Designing a minibinder against TdcF

The target is the reactive intermediate deaminase TdcF, with this sequence: MAQVIPVDLPDLGQPFSWATRAAGMTFTAQGPVRGDGTIETGSIEAQARLTFENLRRTLAAGGLRLHDVAQVLIYLTEDEDMRAVDRVYRTFFDAPYPNRSTVVVKALVVPGMRIEIVAYAAACDAPARATTNSPI

The starting design is an 88-residue minibinder: MVKLVDFDDKVVLEISDEKLEKLKEIAKEIPINGSKVVNVIKDDGIYRVKVSVFDDPYDPPDYLHFKLTVLDENGEPKTEGTLQKVKR

This is the structural model for those sequences.
């Protein structure tokens, strides 16, 4: 049976949970939802940043980090947005990167929304610490 | 000057142009997809800054791209990554 993970994101009154856990895996879908439940409909950069921050916050509520993400599915409405999405994505994720698939869809169901993601995560060992240079 | 901000847009660390030039030199020694942690000394303490190098397929190849992230004591990001580049 899937466990619902309580998340500090607004209840939108729709028939879904922000995150569930089953069989050692966490399942979540995220969009550019603000803390008051409204949708960020500005630039693709603003939408992507909020979407990935919502992912980070959701994973943290379940005791996970972005490092624990195994796969990200990215849904866009415009193929031209991918460069900007990649720039934002890199501010959240480091190598080695999770598996990823990106597709352009006919529409997302909220007017003005240009990105939605699905992520799958499972706890993994902490990454090895990077080597340190002399202080500066 | 570069500002490294947390996920609430609060400034965690300001890096002077002088220190940024040193970070650019360090980044040049890091292989693509590699990283190193640099201790940045300020009056109020020592900040662990991860320098992560990546390849950007949308930019001309004459720039080296890297990201700066402040780490907490567990090695987890305190800040969103701040993207930088330097001419090769």
């Amino acid at each position: 049976m899937a466990q619902v993970i309580p998340v500090d994101l607004p209840d939108l009154g729709q028939p879904f949970s922000w995150a569930t856990r089953a069989a050692g895996m966490t399942f979540t879908a995220q969009g550019p939802v603000r803390g008051d439940g409204t949708i960020e409909t500005g630039s693709i950069e603003a939408q992507a940043r909020l979407t990935f921050e919502n992912l980070r916050r959701t994973l943290a509520a379940g005791g996970l980090r972005l490092h624990d993400v195994a796969q990200v599915l990215i849904y866009l409405t415009e193929d031209e947005d991918m460069r900007a999405v990649d720039r934002v994505y890199r501010t959240f994720f480091d190598a080695p990167y999770p598996n990823r698939s990106t597709v352009v869809v006919k529409a997302l169901v909220v007017p003005g929304m240009r990105i939605e993601i699905v992520a799958y995560a499972a706890a993994c060992d902490a990454p090895a610490r990077a080597t340190t240079n002399s202080p500066i | 000057m570069v500002k490294l901000v947390d996920f609430d847009d609060k400034v965690v660390l300001e890096i002077s142009d002088e220190k940024l030039e040193k970070l650019k030199e360090i980044a040049k020694e890091i292989p693509i997809n590699g990283s190193k942690v640099v201790n940045v000394i300020k009056d109020d303490g020592i900040y662990r800054v991860k320098v992560s190098v990546f390849d950007d397929p949308y930019d001309p190849p004459d720039y080296l791209h890297f990201k700066l992230t402040v780490l907490d004591e567990n090695g987890e990001p305190k800040t969103e990554g701040t993207l930088q580049k330097v001419k090769r």

Every structure and outcome here is a computational prediction, and none comes from an assay.

The starting design is our baseline. Its Phe54, on a strand, rests against the target's Arg90. In which direction does mutating Phe54 to Arg push predicted binding? Sharply downward. No reliable complex emerges. An aromatic ring can lie along an arginine side chain, whereas a second arginine probably brings repulsion.

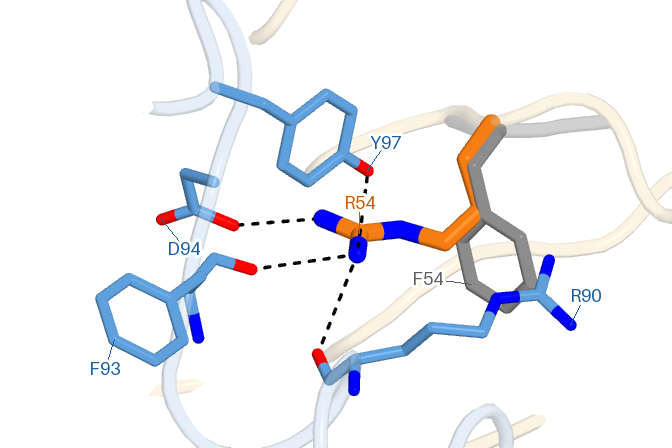
Phe54 to Arg near the target's Arg90, Phe93, Asp94 and Tyr97, with the old side chain gray, the new one orange and target residues blue. Dashes in these pictures mark polar contacts in a single prediction; the discussion ignores those that don't recur across predictions.

Next come Glu29 to Gln and Lys67 to Glu. The binder's Glu29 has no lasting contact, while its Lys67 forms a salt bridge with the target's Asp94 and hydrogen bonds to the backbone of Arg90 and Phe93. Is this an improvement or a regression in predicted binding? A large regression, with no dependable pose. The mutations are not separated, but the likelier culprit is the negative charge placed beside an aspartate and backbone oxygens.

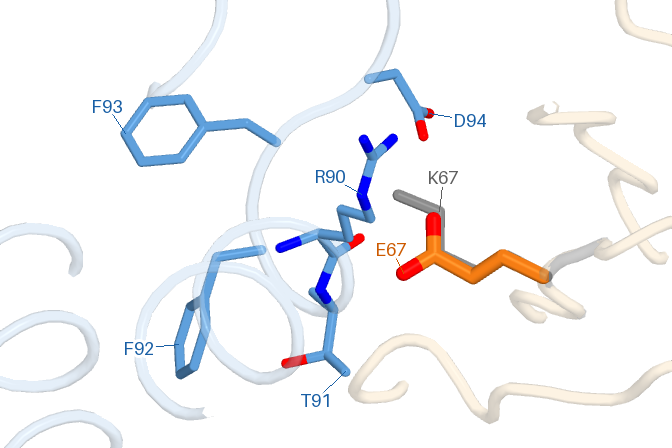
Lys67 to Glu, overlaid on the earlier design's pose, with target residues Arg90 to Asp94.

The binder's Ile41 leans on Pro135 and pairs its backbone with Ile136, in the target's tail. What is the predicted verdict on Ile41 to Tyr? No real change, so the baseline stays. Tyrosine keeps both interactions, presumably because backbone pairing asks little of the side chain. Nearby, the binder's Lys36 gains a contact with the tail while its Ile26 and Val37 lose theirs.

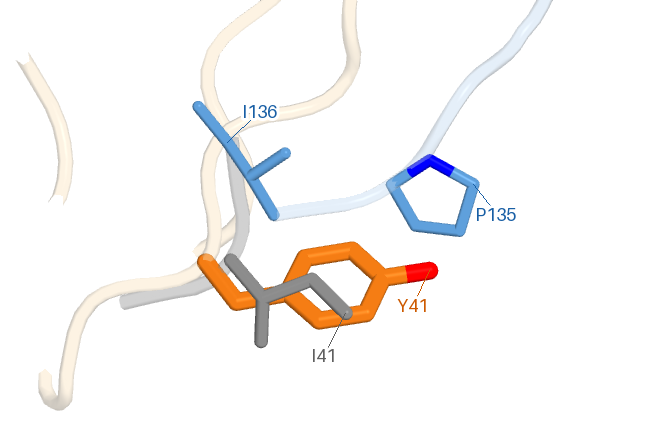
Ile41 to Tyr beside the target's Pro135 and Ile136.

The binder's Leu83 sits on a strand, against Arg87 and Thr91 of a target helix. Is the modelled complex favored or disfavored by Leu83 to His? Strongly disfavored, and the binder finds no convincing position. A flat, polar ring is probably a poor substitute for leucine against the carbon-rich parts of those side chains.

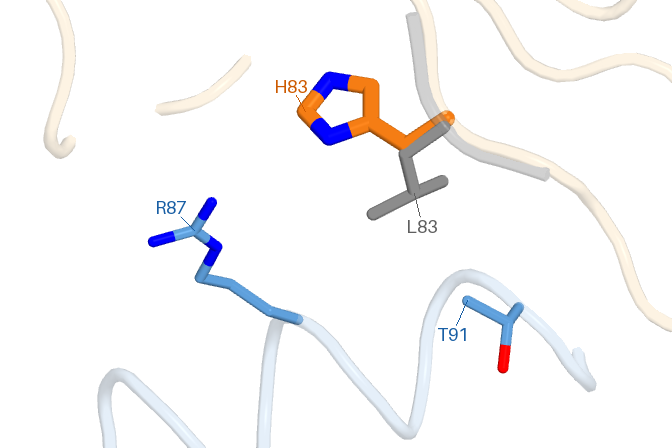
Leu83 to His beside the target's Arg87 and Thr91.

Gly81, in a binder loop, makes a backbone hydrogen bond with the target's Thr91. With Gly81 to Leu, is predicted binding tightened or loosened? Loosened, by the look of it. Leucine keeps the bond and adds packing on the target's Thr91 and Asp94, but the binder's Asp9 and Glu80 lose contacts with the target's Arg49, and its Phe7 leaves Glu53. There seems to be room for a side chain, though this one may cost more than it gains.

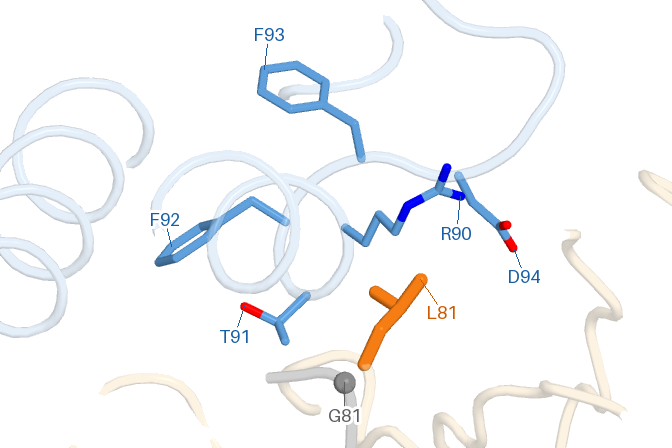
Gly81 to Leu beside target residues Arg90 to Asp94.

Return to the binder's Leu83, lying against the target's Arg87 and Thr91. Does Leu83 to Pro make a better predicted binder? No, a far poorer one, without a trustworthy pose. Proline lacks leucine's reach and has no backbone NH, so it may spoil both the packing and the strand.

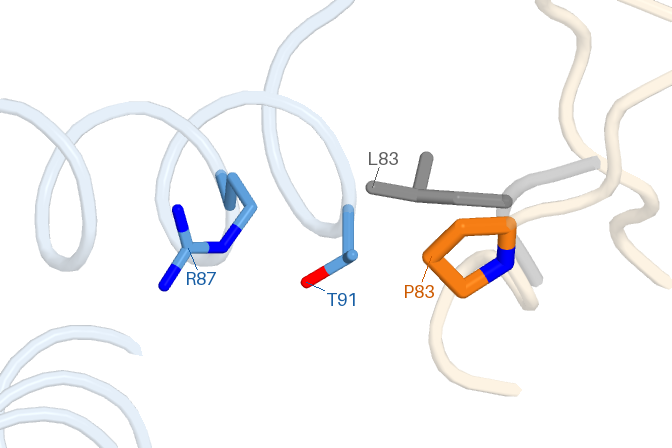
Leu83 to Pro beside the target's Arg87 and Thr91.

Now take Asp6 to Asn, Asp9 to Glu, Leu23 to Phe and Tyr58 to Leu together. The binder's Asp6 grazes the target's Arg49, and Asp9 forms a salt bridge with it. Leu23 touches the target's Ile136, while Tyr58 packs against its Arg83 and bonds to it through the backbone. Which way does predicted binding move? Downward. The new residues keep most of these contacts, but Leu58 lacks the hydrogen bond, and the binder's Glu80 lets go of the target's Thr91. Those losses may matter, though no single mutation can be blamed.

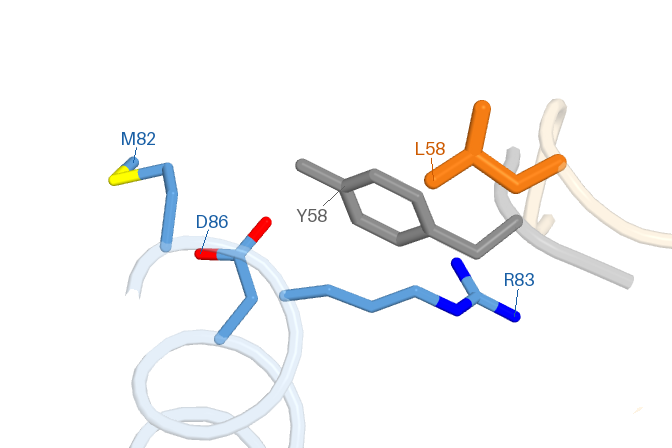
Tyr58 to Leu beside the target's Met82, Arg83 and Asp86.

The binder's Asn39 touches the target's Pro135 and pairs with the backbone of Ile136, while its Gly81 bonds to the backbone of the target's Thr91. Are Asn39 to Asp and Gly81 to Trp together a predicted improvement or a regression? An improvement, and this design becomes the baseline. Asp39 keeps the old contacts. Trp81 keeps its bond and spreads over the target's Thr91, Phe92 and Asp94, while the binder's Ser52 gains a hydrogen bond to Asp94. A broad ring may cover this surface better than leucine did, but Asp39 could share the credit.

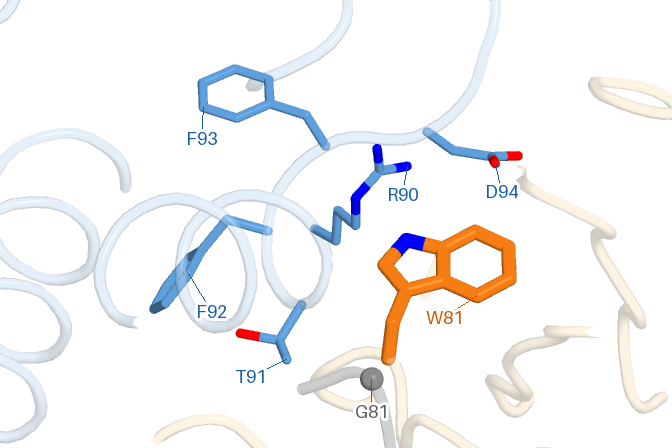
Gly81 to Trp beside target residues Arg90 to Asp94.

The binder's Phe54 still rests on the target's Arg90. What is the predicted verdict on Phe54 to Ile? Very unfavorable, with much weaker binding. Isoleucine only brushes the target's Arg90 and Tyr97, and the binder's Leu83 also loses a contact with Arg90. Being hydrophobic is apparently not enough, and the position seems to need an aromatic face.

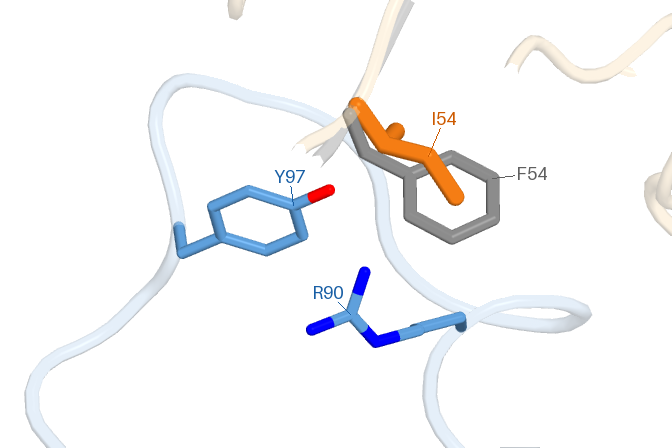
Phe54 to Ile beside the target's Arg90 and Tyr97.

Glu76, in a binder loop, forms a salt bridge with the target's Arg65. Does Glu76 to Arg favor or disfavor the predicted complex? It disfavors it. The new arginine still touches Arg65, but attraction has given way to neighboring positive charges, the likely cause. The binder's Trp81 also slips off the target's Phe92.

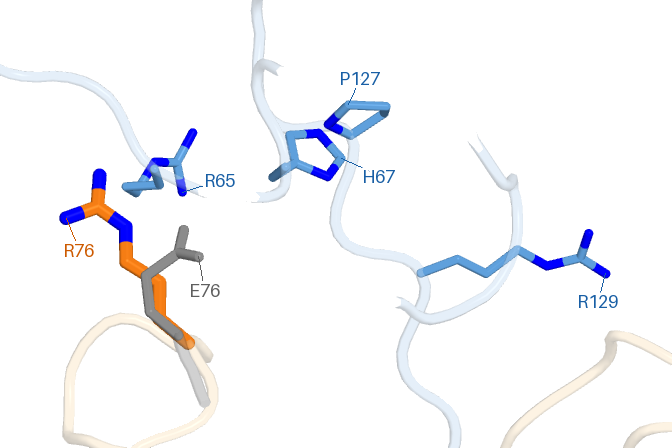
Glu76 to Arg with the target's Arg65, His67, Pro127 and Arg129.

In this baseline, the binder's Leu83 touches the target's Arg87, Arg90 and Thr91. Does Leu83 to Ala tighten or loosen modelled binding? It appears to loosen it greatly, leaving no credible pose. Alanine suits a backbone more easily than proline, so the missing nonpolar bulk is probably enough to do the damage.

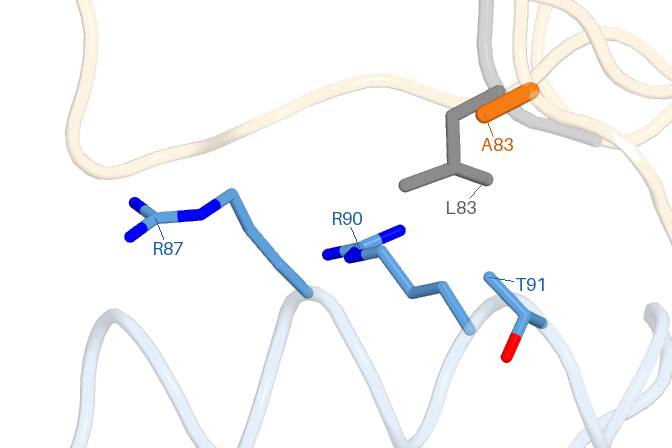
Leu83 to Ala beside the target's Arg87, Arg90 and Thr91.

The binder's Glu80 forms a salt bridge with the target's Arg49, but also lies near its negatively charged Glu53. Is the design with Glu80 to Tyr a better predicted binder? Yes, and it becomes the baseline. Tyrosine hydrogen bonds to Glu53 and lays its ring against the target's Phe92. Replacing repulsion with a bond and added packing seems to outweigh losing both the old salt bridge and the one between the binder's Lys50 and the target's Asp94.

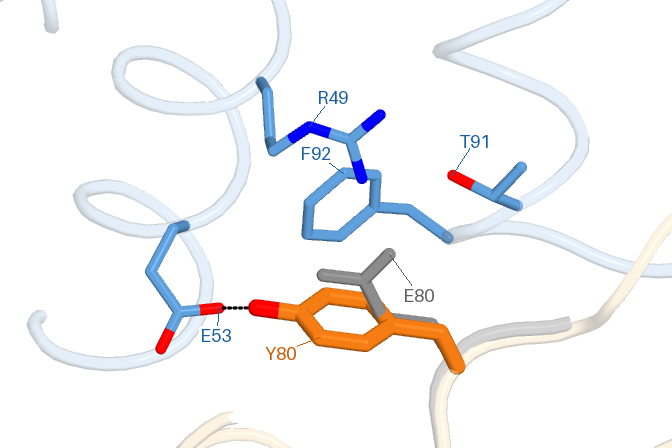
Glu80 to Tyr among the target's Arg49, Glu53, Thr91 and Phe92.

Consider Ile46 to Thr with Arg48 to Glu. The binder's Ile46 has no regular contact, and its Arg48 sits near a like charge, the target's Arg129. Where does predicted binding go? It stays about level, and we keep the baseline. Thr46 remains uninvolved, while Glu48 gains a salt bridge to Arg129 and a hydrogen bond to the target's Asn133. However, the binder's Lys22 and Asp39 lose packing on the target's tail, so contacts may simply have been traded.

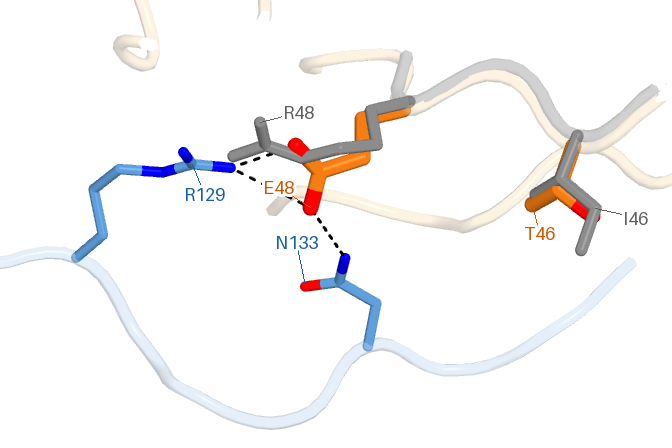
Arg48 to Glu and Ile46 to Thr, with the target's Arg129 and Asn133.

The next design combines Lys36 to Thr, Ile41 to Tyr, Phe54 to Tyr and Phe66 to Tyr. The binder's Lys36 skims the target's tail, Ile41 holds the target's Pro135 and Ile136, Phe54 rests on its Arg90, and Phe66 has no steady partner. Is this a predicted improvement or a regression? An improvement, and all four mutations are carried forward. Thr36 hydrogen bonds to the target's Asn133, Tyr41 and Tyr54 preserve the old contacts, and Tyr66 stays off the target. The new bond may help, and Tyr54 fits a need for an aromatic ring. Still, the gain belongs to the set, and Tyr41 alone changed little earlier.

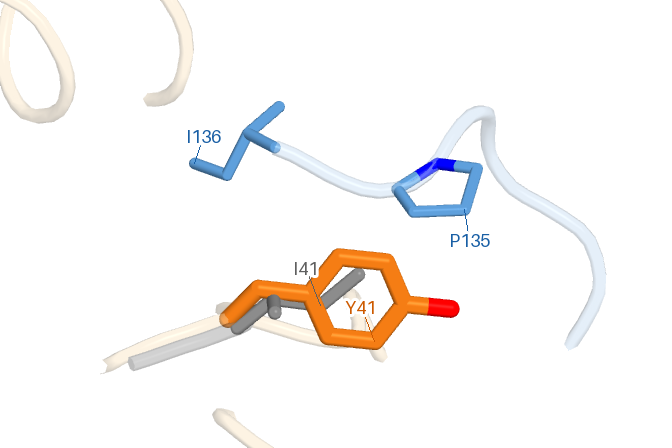
Ile41 to Tyr beside Pro135 and Ile136 of the target.

The binder's Asn33, on a strand, touches Ala95 in a target loop. What is the predicted verdict on Asn33 to Trp? Strongly unfavorable, with no well-defined complex. The indole ring may be too large for this spot, although without a pose that is a guess.

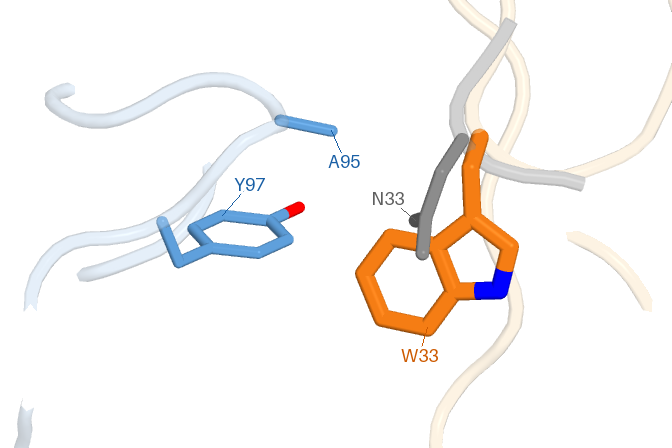
Asn33 to Trp near the target's Ala95 and Tyr97.

The binder's Leu83 still meets the target's Arg87, Arg90 and Thr91. Is the modelled complex favored or disfavored by Leu83 to Gln? Heavily disfavored. Glutamine hydrogen bonds to the backbone of Arg87 but gives up leucine's packing. Taken with histidine, proline and alanine, this suggests the site needs a nonpolar side chain of about leucine's size and shape.

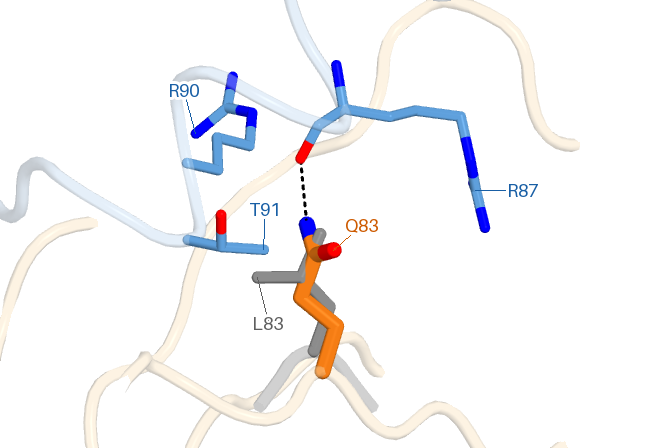
Leu83 to Gln beside the target's Arg87, Arg90 and Thr91.

Now combine Ile26 to Arg, Tyr41 to Leu, Lys67 to Met and Tyr80 to Val. The binder's Ile26 grazes the target's Asn133, and Tyr41 holds the tail. Lys67 engages the target's Asp94, Tyr97 and nearby backbone, while Tyr80 meets its Arg49, Glu53 and Phe92. Is predicted binding tightened or loosened? Greatly loosened, it seems, as no reliable pose remains. Methionine cannot replace lysine's charged bonds, nor valine the tyrosine's ring and hydroxyl, but the blame cannot be divided among the four.

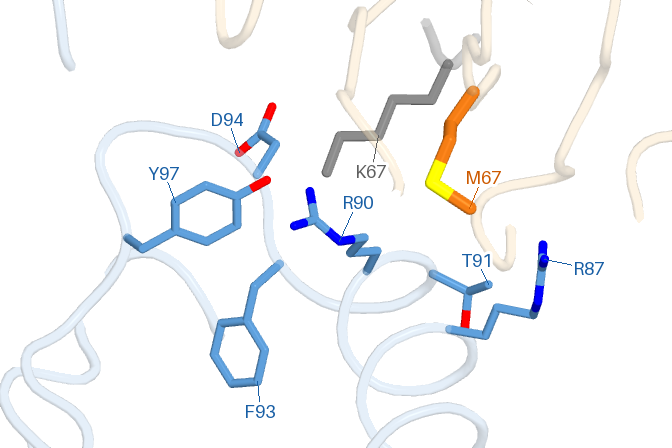
Lys67 to Met with the target's Arg87, Arg90, Thr91, Phe93, Asp94 and Tyr97.

The best design therefore carries Lys36 to Thr, Asn39 to Asp, Ile41 to Tyr, Phe54 to Tyr, Phe66 to Tyr, Glu80 to Tyr and Gly81 to Trp. It is predicted to bind far better than the start, through a confidently modelled interface. Its sequence is: MVKLVDFDDKVVLEISDEKLEKLKEIAKEIPINGSTVVDVYKDDGIYRVKVSVYDDPYDPPDYLHYKLTVLDENGEPKTYWTLQKVKR

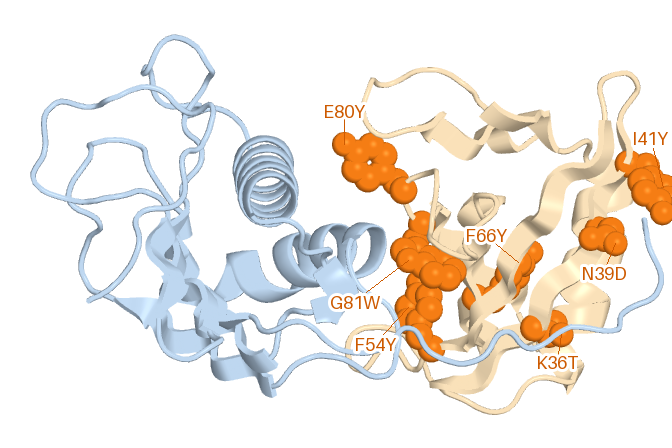
The final complex, with the target pale blue, the binder pale orange and side chains that differ from the start as orange spheres.

So what does TdcF want from a binder? Around the target's Arg87 to Asp94, the predictions favor leucine at binder position 83, an aromatic ring at 54 and, on evidence from combined mutations, lysine at 67 and tryptophan at 81. They favor tyrosine at binder position 80, reaching the target's Glu53 and Phe92, and an acidic residue at 76 near its Arg65. The target's tail is held by backbone pairing and packing from binder residues 36 to 41, with isoleucine and tyrosine both acceptable at 41.

The predictions argue against arginine at binder positions 54 and 76, isoleucine at 54, leucine at 81, tryptophan at 33, and polar, small or proline residues at 83. They also suggest that a new hydrogen bond or salt bridge is worth little when it comes at the cost of good packing.